User: The target is an anti-sigma factor antagonist from Halanaerobiales: MINEPLKISLEANKAVIKFEGEVNFENSNQLKEKVKAELITNEEVDVLIIDLAQVSYLDSSGVGLLLSLFKFMQKRDGSLKVVNPNAKLKRVFDVTKMREIIPVFTDLDKALAES

The starting minibinder is: SSLSKEELKKKIKEIVEKSEKNFLKELVELFEFVMEREELSPKKIKKILKTLEYFLEFLDEFIEEEIEYYKNILNQ

Predicted structure:
């Protein structure tokens, strides 16, 4: 399978990165490295937004990736936000109380409007 | 190619174990990060640790859902 480039949009201090398909044990480390590389070259970014609208499935590796990105953004005094999770992902975020550390939105414009 | 029942169980186990190991590694690293950082506010530390506790409590259900997902994918 041909690996597609990371879909990133930069606006001022914010980066929107769109994941697609599955985020799982096969690709989570590669996605992690690609996202971190973009953040290293874009030092002005202090808000990272991961858009899950096109994500069909996220296994425990994928959730681990989100925790790793949260840690990375904490190290640079930034924040991580998530937008457009499907119903299964929302349930995982609810029962784990992940929303208390990683804000979750159903609207990208709202995620962009907040700090 | 089709897989026997035994081959399917072994493959699902291998996939789920790899996914779980990746997740647990990130959990441990986040625990270590929180315990070593003096610049995080006590409120933020408390929220992070509570979230990690809930992940541990939810882990069995999370794994069961992963097993079911991969059973469905590999049985196609």
């Amino acid at each position: 399978m041909i690996n597609e480039p990371l879909k990133i949009s930069l606006e001022a201090n914010k980066a929107v990165i769109k994941f697609e398909g599955e985020v799982n044990f096969e690709n989570s480390n590669q996605l992690k490295e690609k996202v971190k590389a973009e953040l290293i070259t874009n030092e002005e970014v202090d808000v990272l937004i991961i858009d899950l609208a096109q994500v069909s499935y996220l296994d425990s590796s994928g959730v681990g990736l989100l925790l790793s990105l949260f840690k990375f953004m904490q190290k640079r005094d930034g924040s991580l936000k998530v937008v457009n999770p499907n119903a299964k992902l929302k349930r995982v975020f609810d029962v784990t109380k992940m929303r208390e550390i990683i804000p979750v939105f159903t609207d990208l414009d709202k995620a962009l409007a907040e700090s | 190619s089709s897989l026997s029942k035994e081959e399917l169980k072994k493959k699902i186990k291998e996939i789920v174990e790899k996914s779980e190991k990746n997740f647990l590694k990130e959990l441990v690293e986040l625990f270590e990060f929180v315990m070593e950082r003096e610049e995080l506010s006590p409120k933020k530390i408390k929220k992070i640790l509570k979230t990690l506790e809930y992940f541990l409590e939810f882990l069995d259900e999370f794994i069961e859902e992963e097993i079911e997902y991969y059973k469905n994918i590999l049985n196609q």

Where do they meet?

Model: Two binder helices lie across a mostly helical site. The target offers nonpolar V63, L67, F70, V95, M98 and I101, a polar patch at D59, S60 and S61, and charged residues including K71, K88 and R91. All structures here are computed models, and the binding outcomes are predictions drawn from them, not measurements.

User: What's the likely effect of changing the binder's I to T at position 48 and F to Y at position 58?

Model: Likely a loss in binding. On the binder's second helix, I48 rests against target F70, while the smaller, polar T48 finds no steady partner. Y58 keeps target V95 but loses R91 and T96. The starting design stays.

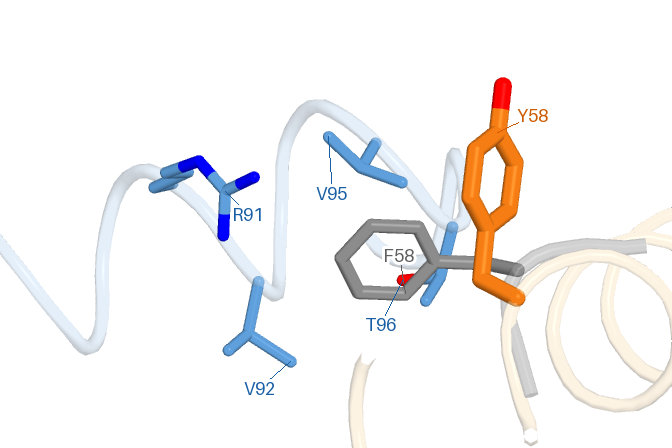
F to Y at position 58, with the old side chain gray, the new one orange, and target R91, V92, V95 and T96 blue. The close-ups each come from a single predicted structure, whose polar contacts are dashed; the text counts only contacts that most of the models share.

User: Does binding get worse or better with L to N at position 30 and E to D at position 61?

Model: Much worse, most likely. Binder L30, on the first helix, sits against target F70 and K71, and binder E61 forms a salt bridge with target R91. The variant cannot be placed reliably, so its contacts are unknown.

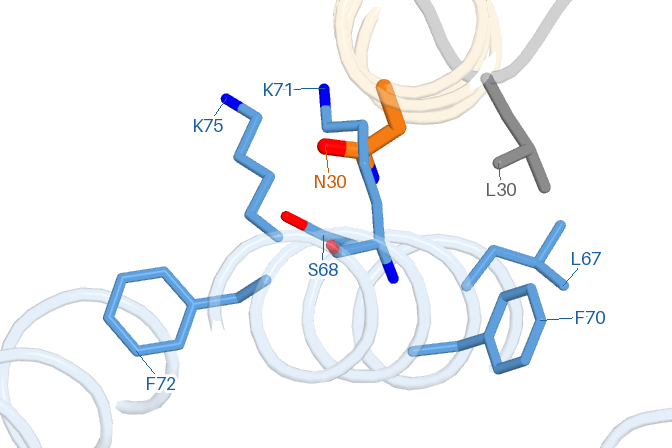
L to N at position 30, overlaid on the earlier pose, near target L67, F70 and K71.

User: I'm worried Y to N at position 54 and Y to F at position 69 might wreck binding. Should I be?

Model: Yes, binding is predicted to worsen. Binder N54 gains a hydrogen bond to the backbone of target T96 but loses the tyrosine's contact with K97. Binder F69 still touches target E22 and Y57 but lacks the hydroxyl that bonds to E22. Either loss could matter.

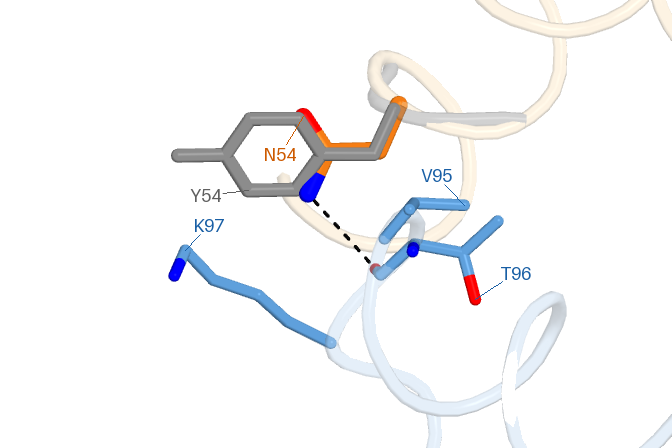
Y to N at position 54, beside target V95, T96 and K97.

User: Are K to Q at position 18 and L to W at position 30 likely to strengthen binding?

Model: No, they probably weaken it greatly. Binder Q18 still meets target F25. W30 keeps target F70 but trades K71 for M98 and I101, and hydrogen bonds to target S61 and Q74 disappear elsewhere. The bulky ring may shift the binder.

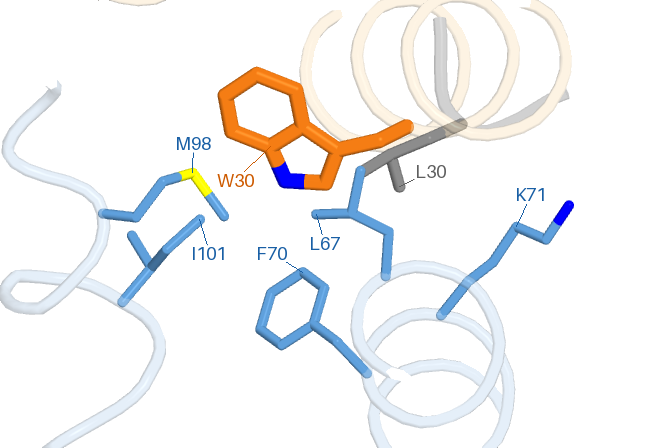
L to W at position 30, among target F70, K71, M98 and I101.

User: What's the likely effect of E to D at position 29 and F to L at position 55?

Model: Likely a gain in binding. The shorter binder D29 gives up a salt bridge to target K71. L55 keeps target L67 and T96 and exchanges V63 for M98. Leucine may fit this nonpolar patch better, though the round doesn't separate the edits. Both carry forward in the best design so far.

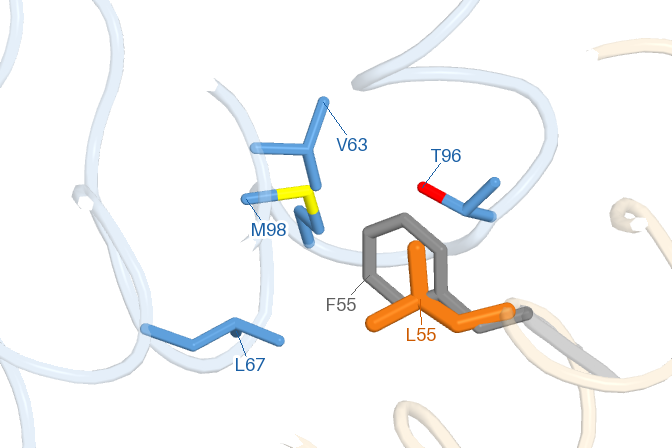
F to L at position 55, among target V63, L67, T96 and M98.

User: Is binding worse or better with D to E at position 29 and Y to P at position 54?

Model: Much worse, most likely. Binder E29 regains its salt bridge to target K71, but P54 loses target K97, keeping only T96. Proline lacks a backbone amide hydrogen and may distort the second helix, where binder I48 and F62 also lose contacts.

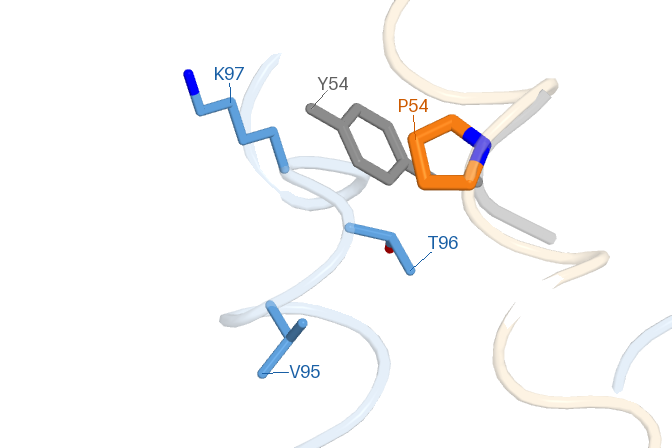
Y to P at position 54, beside target V95, T96 and K97.

User: Should I worry about S to I at position 19 and F to Q at position 33?

Model: Yes, binding is predicted to worsen sharply. Binder S19 hydrogen-bonds to target D59, S60 and S61, whereas I19 only grazes S60, perhaps being too bulky there. Binder Q33 keeps target K71 but loses the ring's contacts with Q74 and K75.

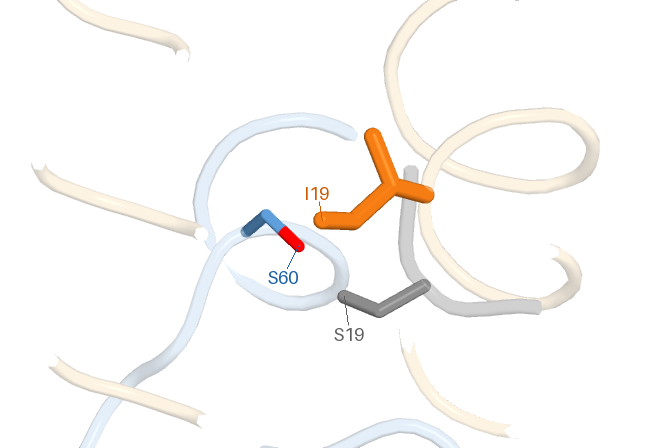
S to I at position 19, near target S60, with the old binder overlaid on the new pose.

User: Are K to N at position 44 and Y to L at position 69 likely to strengthen binding?

Model: No, they probably weaken it greatly. The shorter binder N44 loses the hydrogen bond to target Q74. L69 still touches target Y57 but, with no polar group, cannot bond to E22 and leaves it altogether.

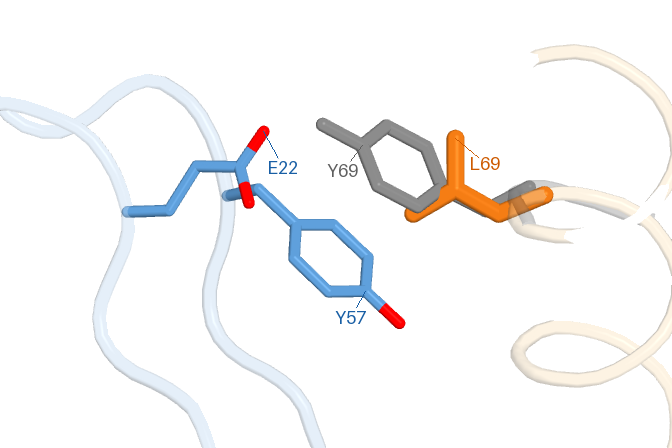
Y to L at position 69, beside target E22 and Y57.

User: What's the likely effect of F to V at position 23 and F to L at position 33?

Model: Likely a large loss in binding. Binder F23 covers target S60 and V63, and binder F33 lies along target K71, Q74 and K75. Smaller side chains may cover these surfaces poorly, but the model gives no trustworthy arrangement to check.

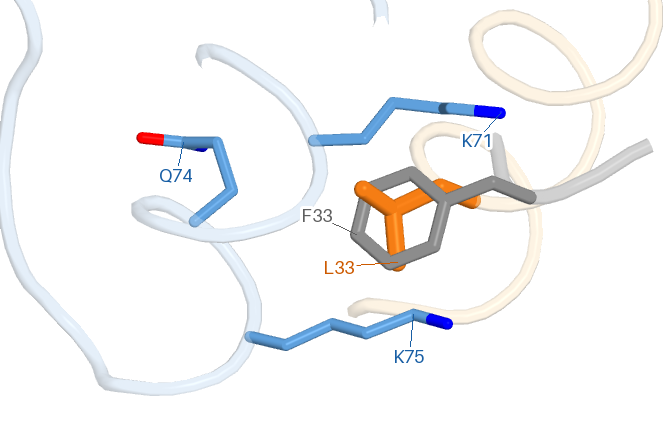
F to L at position 33, with target K71, Q74 and K75.

User: Does binding get worse or better with T to V at position 51 and Y to H at position 69?

Model: Most likely neither. Binder V51 loses a hydrogen bond to the backbone of target K97 but still nestles against K97, M98 and I101. H69 preserves the bond to target E22 and the contact with Y57. Neither edit is kept.

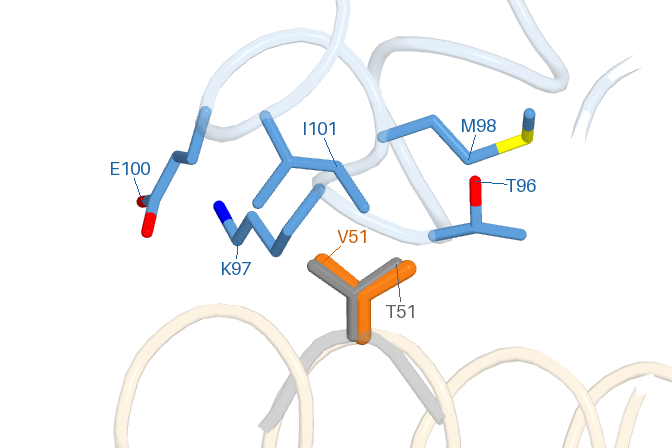
T to V at position 51, among target K97, M98 and I101.

User: I'm worried I to L at position 48 and F to A at position 58 might wreck binding. Should I be?

Model: Yes, binding is predicted to worsen. Binder L48 keeps target F70 and adds I101, but A58 retains only target V95, losing V92 and T96. Removing the ring plausibly leaves that patch underfilled.

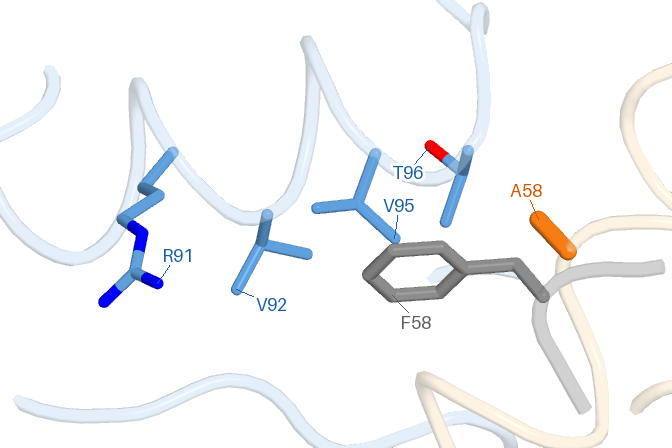
F to A at position 58, beside target V92, V95 and T96.

User: Are K to F at position 18 and E to V at position 65 likely to strengthen binding?

Model: No, they probably weaken it. Binder F18 meets target F25, as the lysine does. Binder E65 hydrogen-bonds to target Y57 and pairs with K88, while uncharged V65 makes no lasting contact, which may explain the loss.

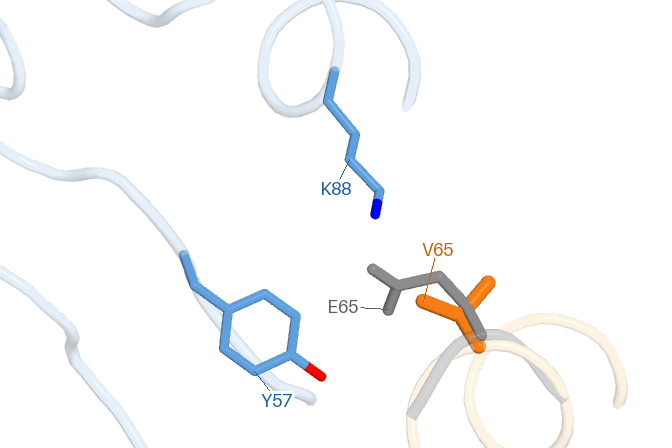
E to V at position 65, near target Y57 and K88.

User: What's the likely effect of S to A at position 19 and E to D at position 66?

Model: Likely a gain in binding. Binder A19 gives up serine's hydrogen bonds and only brushes the polar patch. Binder E66 puts its negative charge close to target D59. The shorter D66 keeps the bonds to target S60 and adds a hydrogen bond to Y57 and a salt bridge to K88. Better charge placement may help, though neither edit is tested alone. Both join the best design so far.

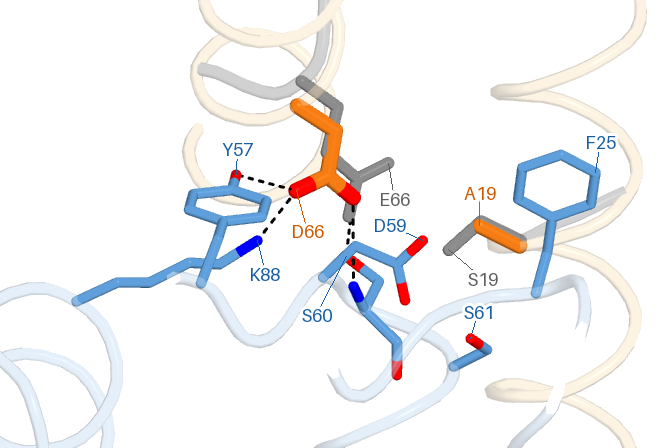
E to D at position 66 and S to A at position 19, with target Y57, D59, S60 and K88.

User: Is binding worse or better with F to S at position 23 and K to L at position 44?

Model: Much worse, most likely. Binder S23 bonds to the backbone of target S60 but loses the ring's nonpolar contact with V63. L44 only skims target F70, Q74 and I101, without lysine's hydrogen bond to Q74.

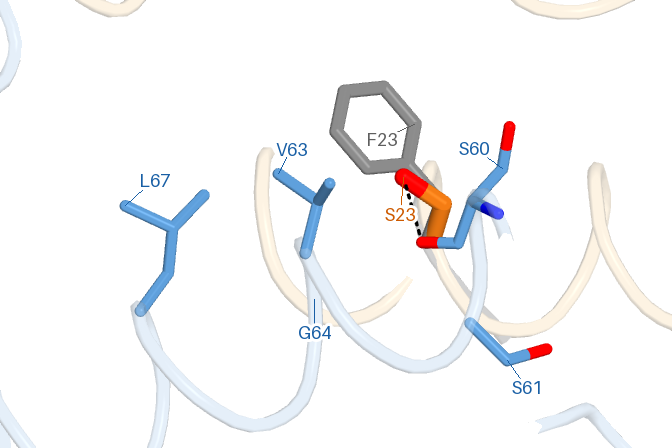
F to S at position 23, near target S60, V63 and L67.

User: Should I worry about F to L at position 58 and Y to H at position 69?

Model: Yes, binding is predicted to worsen sharply. Binder H69 keeps target E22 and Y57, and L58 adds target R91 and V92 to V95, so local contacts don't explain it. Farther away, binder K44 and I48 lose their partners. Since H69 also appears in a neutral round, L58 is the likelier cause.

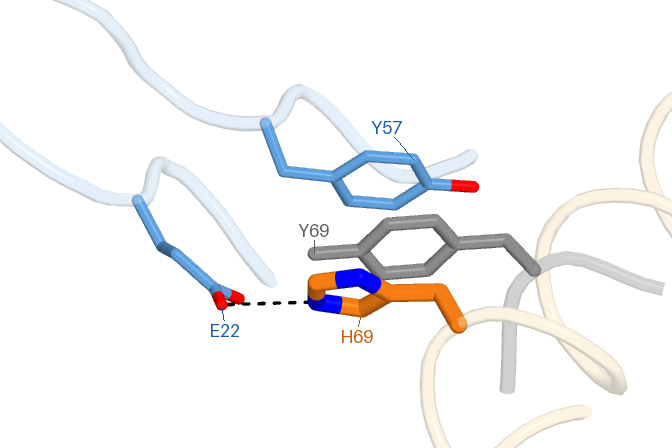
Y to H at position 69, beside target E22 and Y57.

User: Are F to Q at position 23 and I to S at position 48 likely to strengthen binding?

Model: No, they probably weaken it greatly. Binder F23 meets target S60 and V63, and binder I48 meets target F70 and I101. Polar replacements presumably suit these largely oily surfaces poorly, though the variant's placement is too uncertain to read contacts.

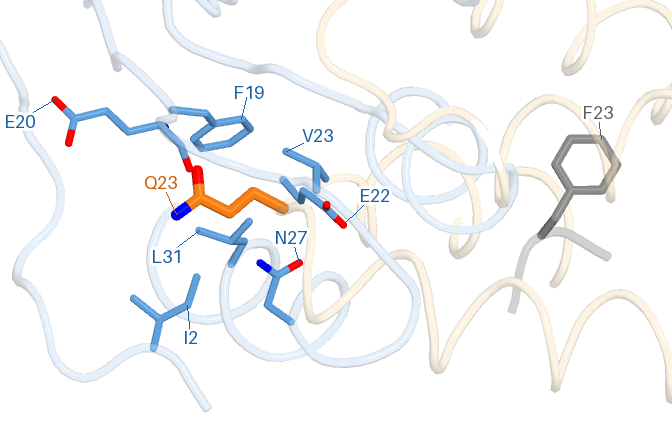
F to Q at position 23, overlaid on the earlier pose, with target F19, E20, E22 and V23.

User: What's the likely effect of A to K at position 19 and F to I at position 23?

Model: Likely a large loss in binding. Binder K19 leans on target F25 and gains a salt bridge to D59, and I23 keeps target S60 and V63. However, binder D66 now sits near the like charge of target D59, and contacts with target S61, L67 and Q74 drop away. The long lysine may crowd the polar patch.

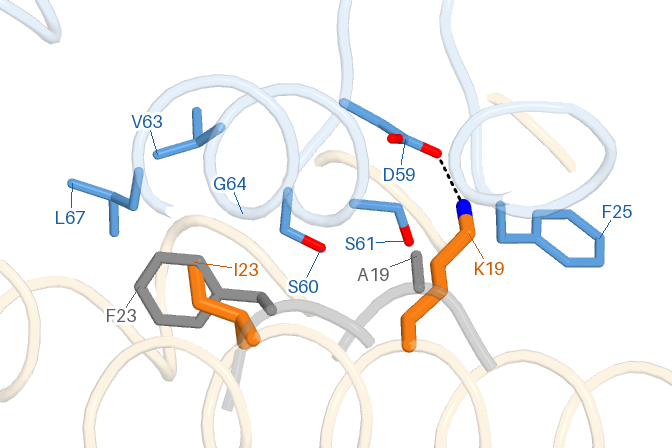
F to I at position 23 and A to K at position 19, with target F25, D59, S60 and V63.

User: Does binding get worse or better with Y to N at position 54 and I to S at position 63?

Model: Much worse, most likely, and no dependable complex emerges. Binder Y54 lies against target T96 and K97, while binder I63 hardly reaches target S60. Losing the ring may hurt, and serine might also destabilize the binder's helix.

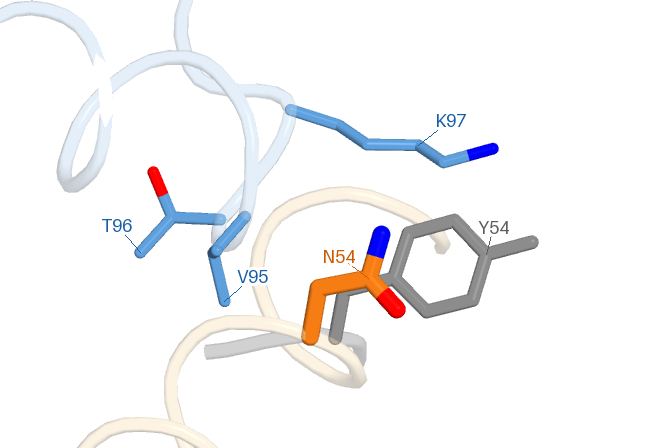
Y to N at position 54, with target V95, T96 and K97.

User: Which design is best overall?

Model: The one with E to D at position 29, F to L at position 55, S to A at position 19 and E to D at position 66. It is predicted to bind far better than the start, with a confidently modelled interface: SSLSKEELKKKIKEIVEKAEKNFLKELVDLFEFVMEREELSPKKIKKILKTLEYLLEFLDEFIEEDIEYYKNILNQ

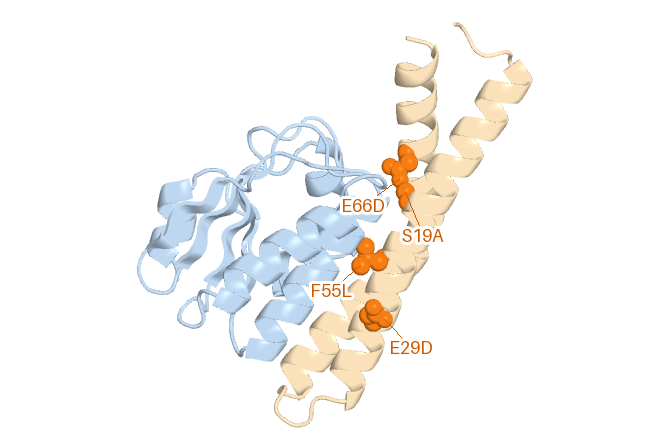
The whole final complex, with the target pale blue, the binder pale orange and side chains that differ from the start as orange spheres.

User: What does this target want from a binder?

Model: The edits come in pairs, so single-position preferences are inferences. The predictions favor a nonpolar core of binder F23, L30, I48, L55, F58 and F62 over target V63, L67, F70, V95 and I101, flanked by the rings of binder F33 and Y54. Binder position 51 appears to accept threonine or valine.

Around that core, they favor a small residue at binder position 19, aspartate at 66 toward target Y57, S60 and K88, and glutamates at 61 and 65 near target R91. They also favor lysine at 44 for target Q74, and a hydrogen-bonding ring at 69 for target E22.

They disfavor bulk at binder position 19, replacing the rings at 23, 33, 54 or 58, polar residues in the core, tryptophan at 30 and proline within the second helix.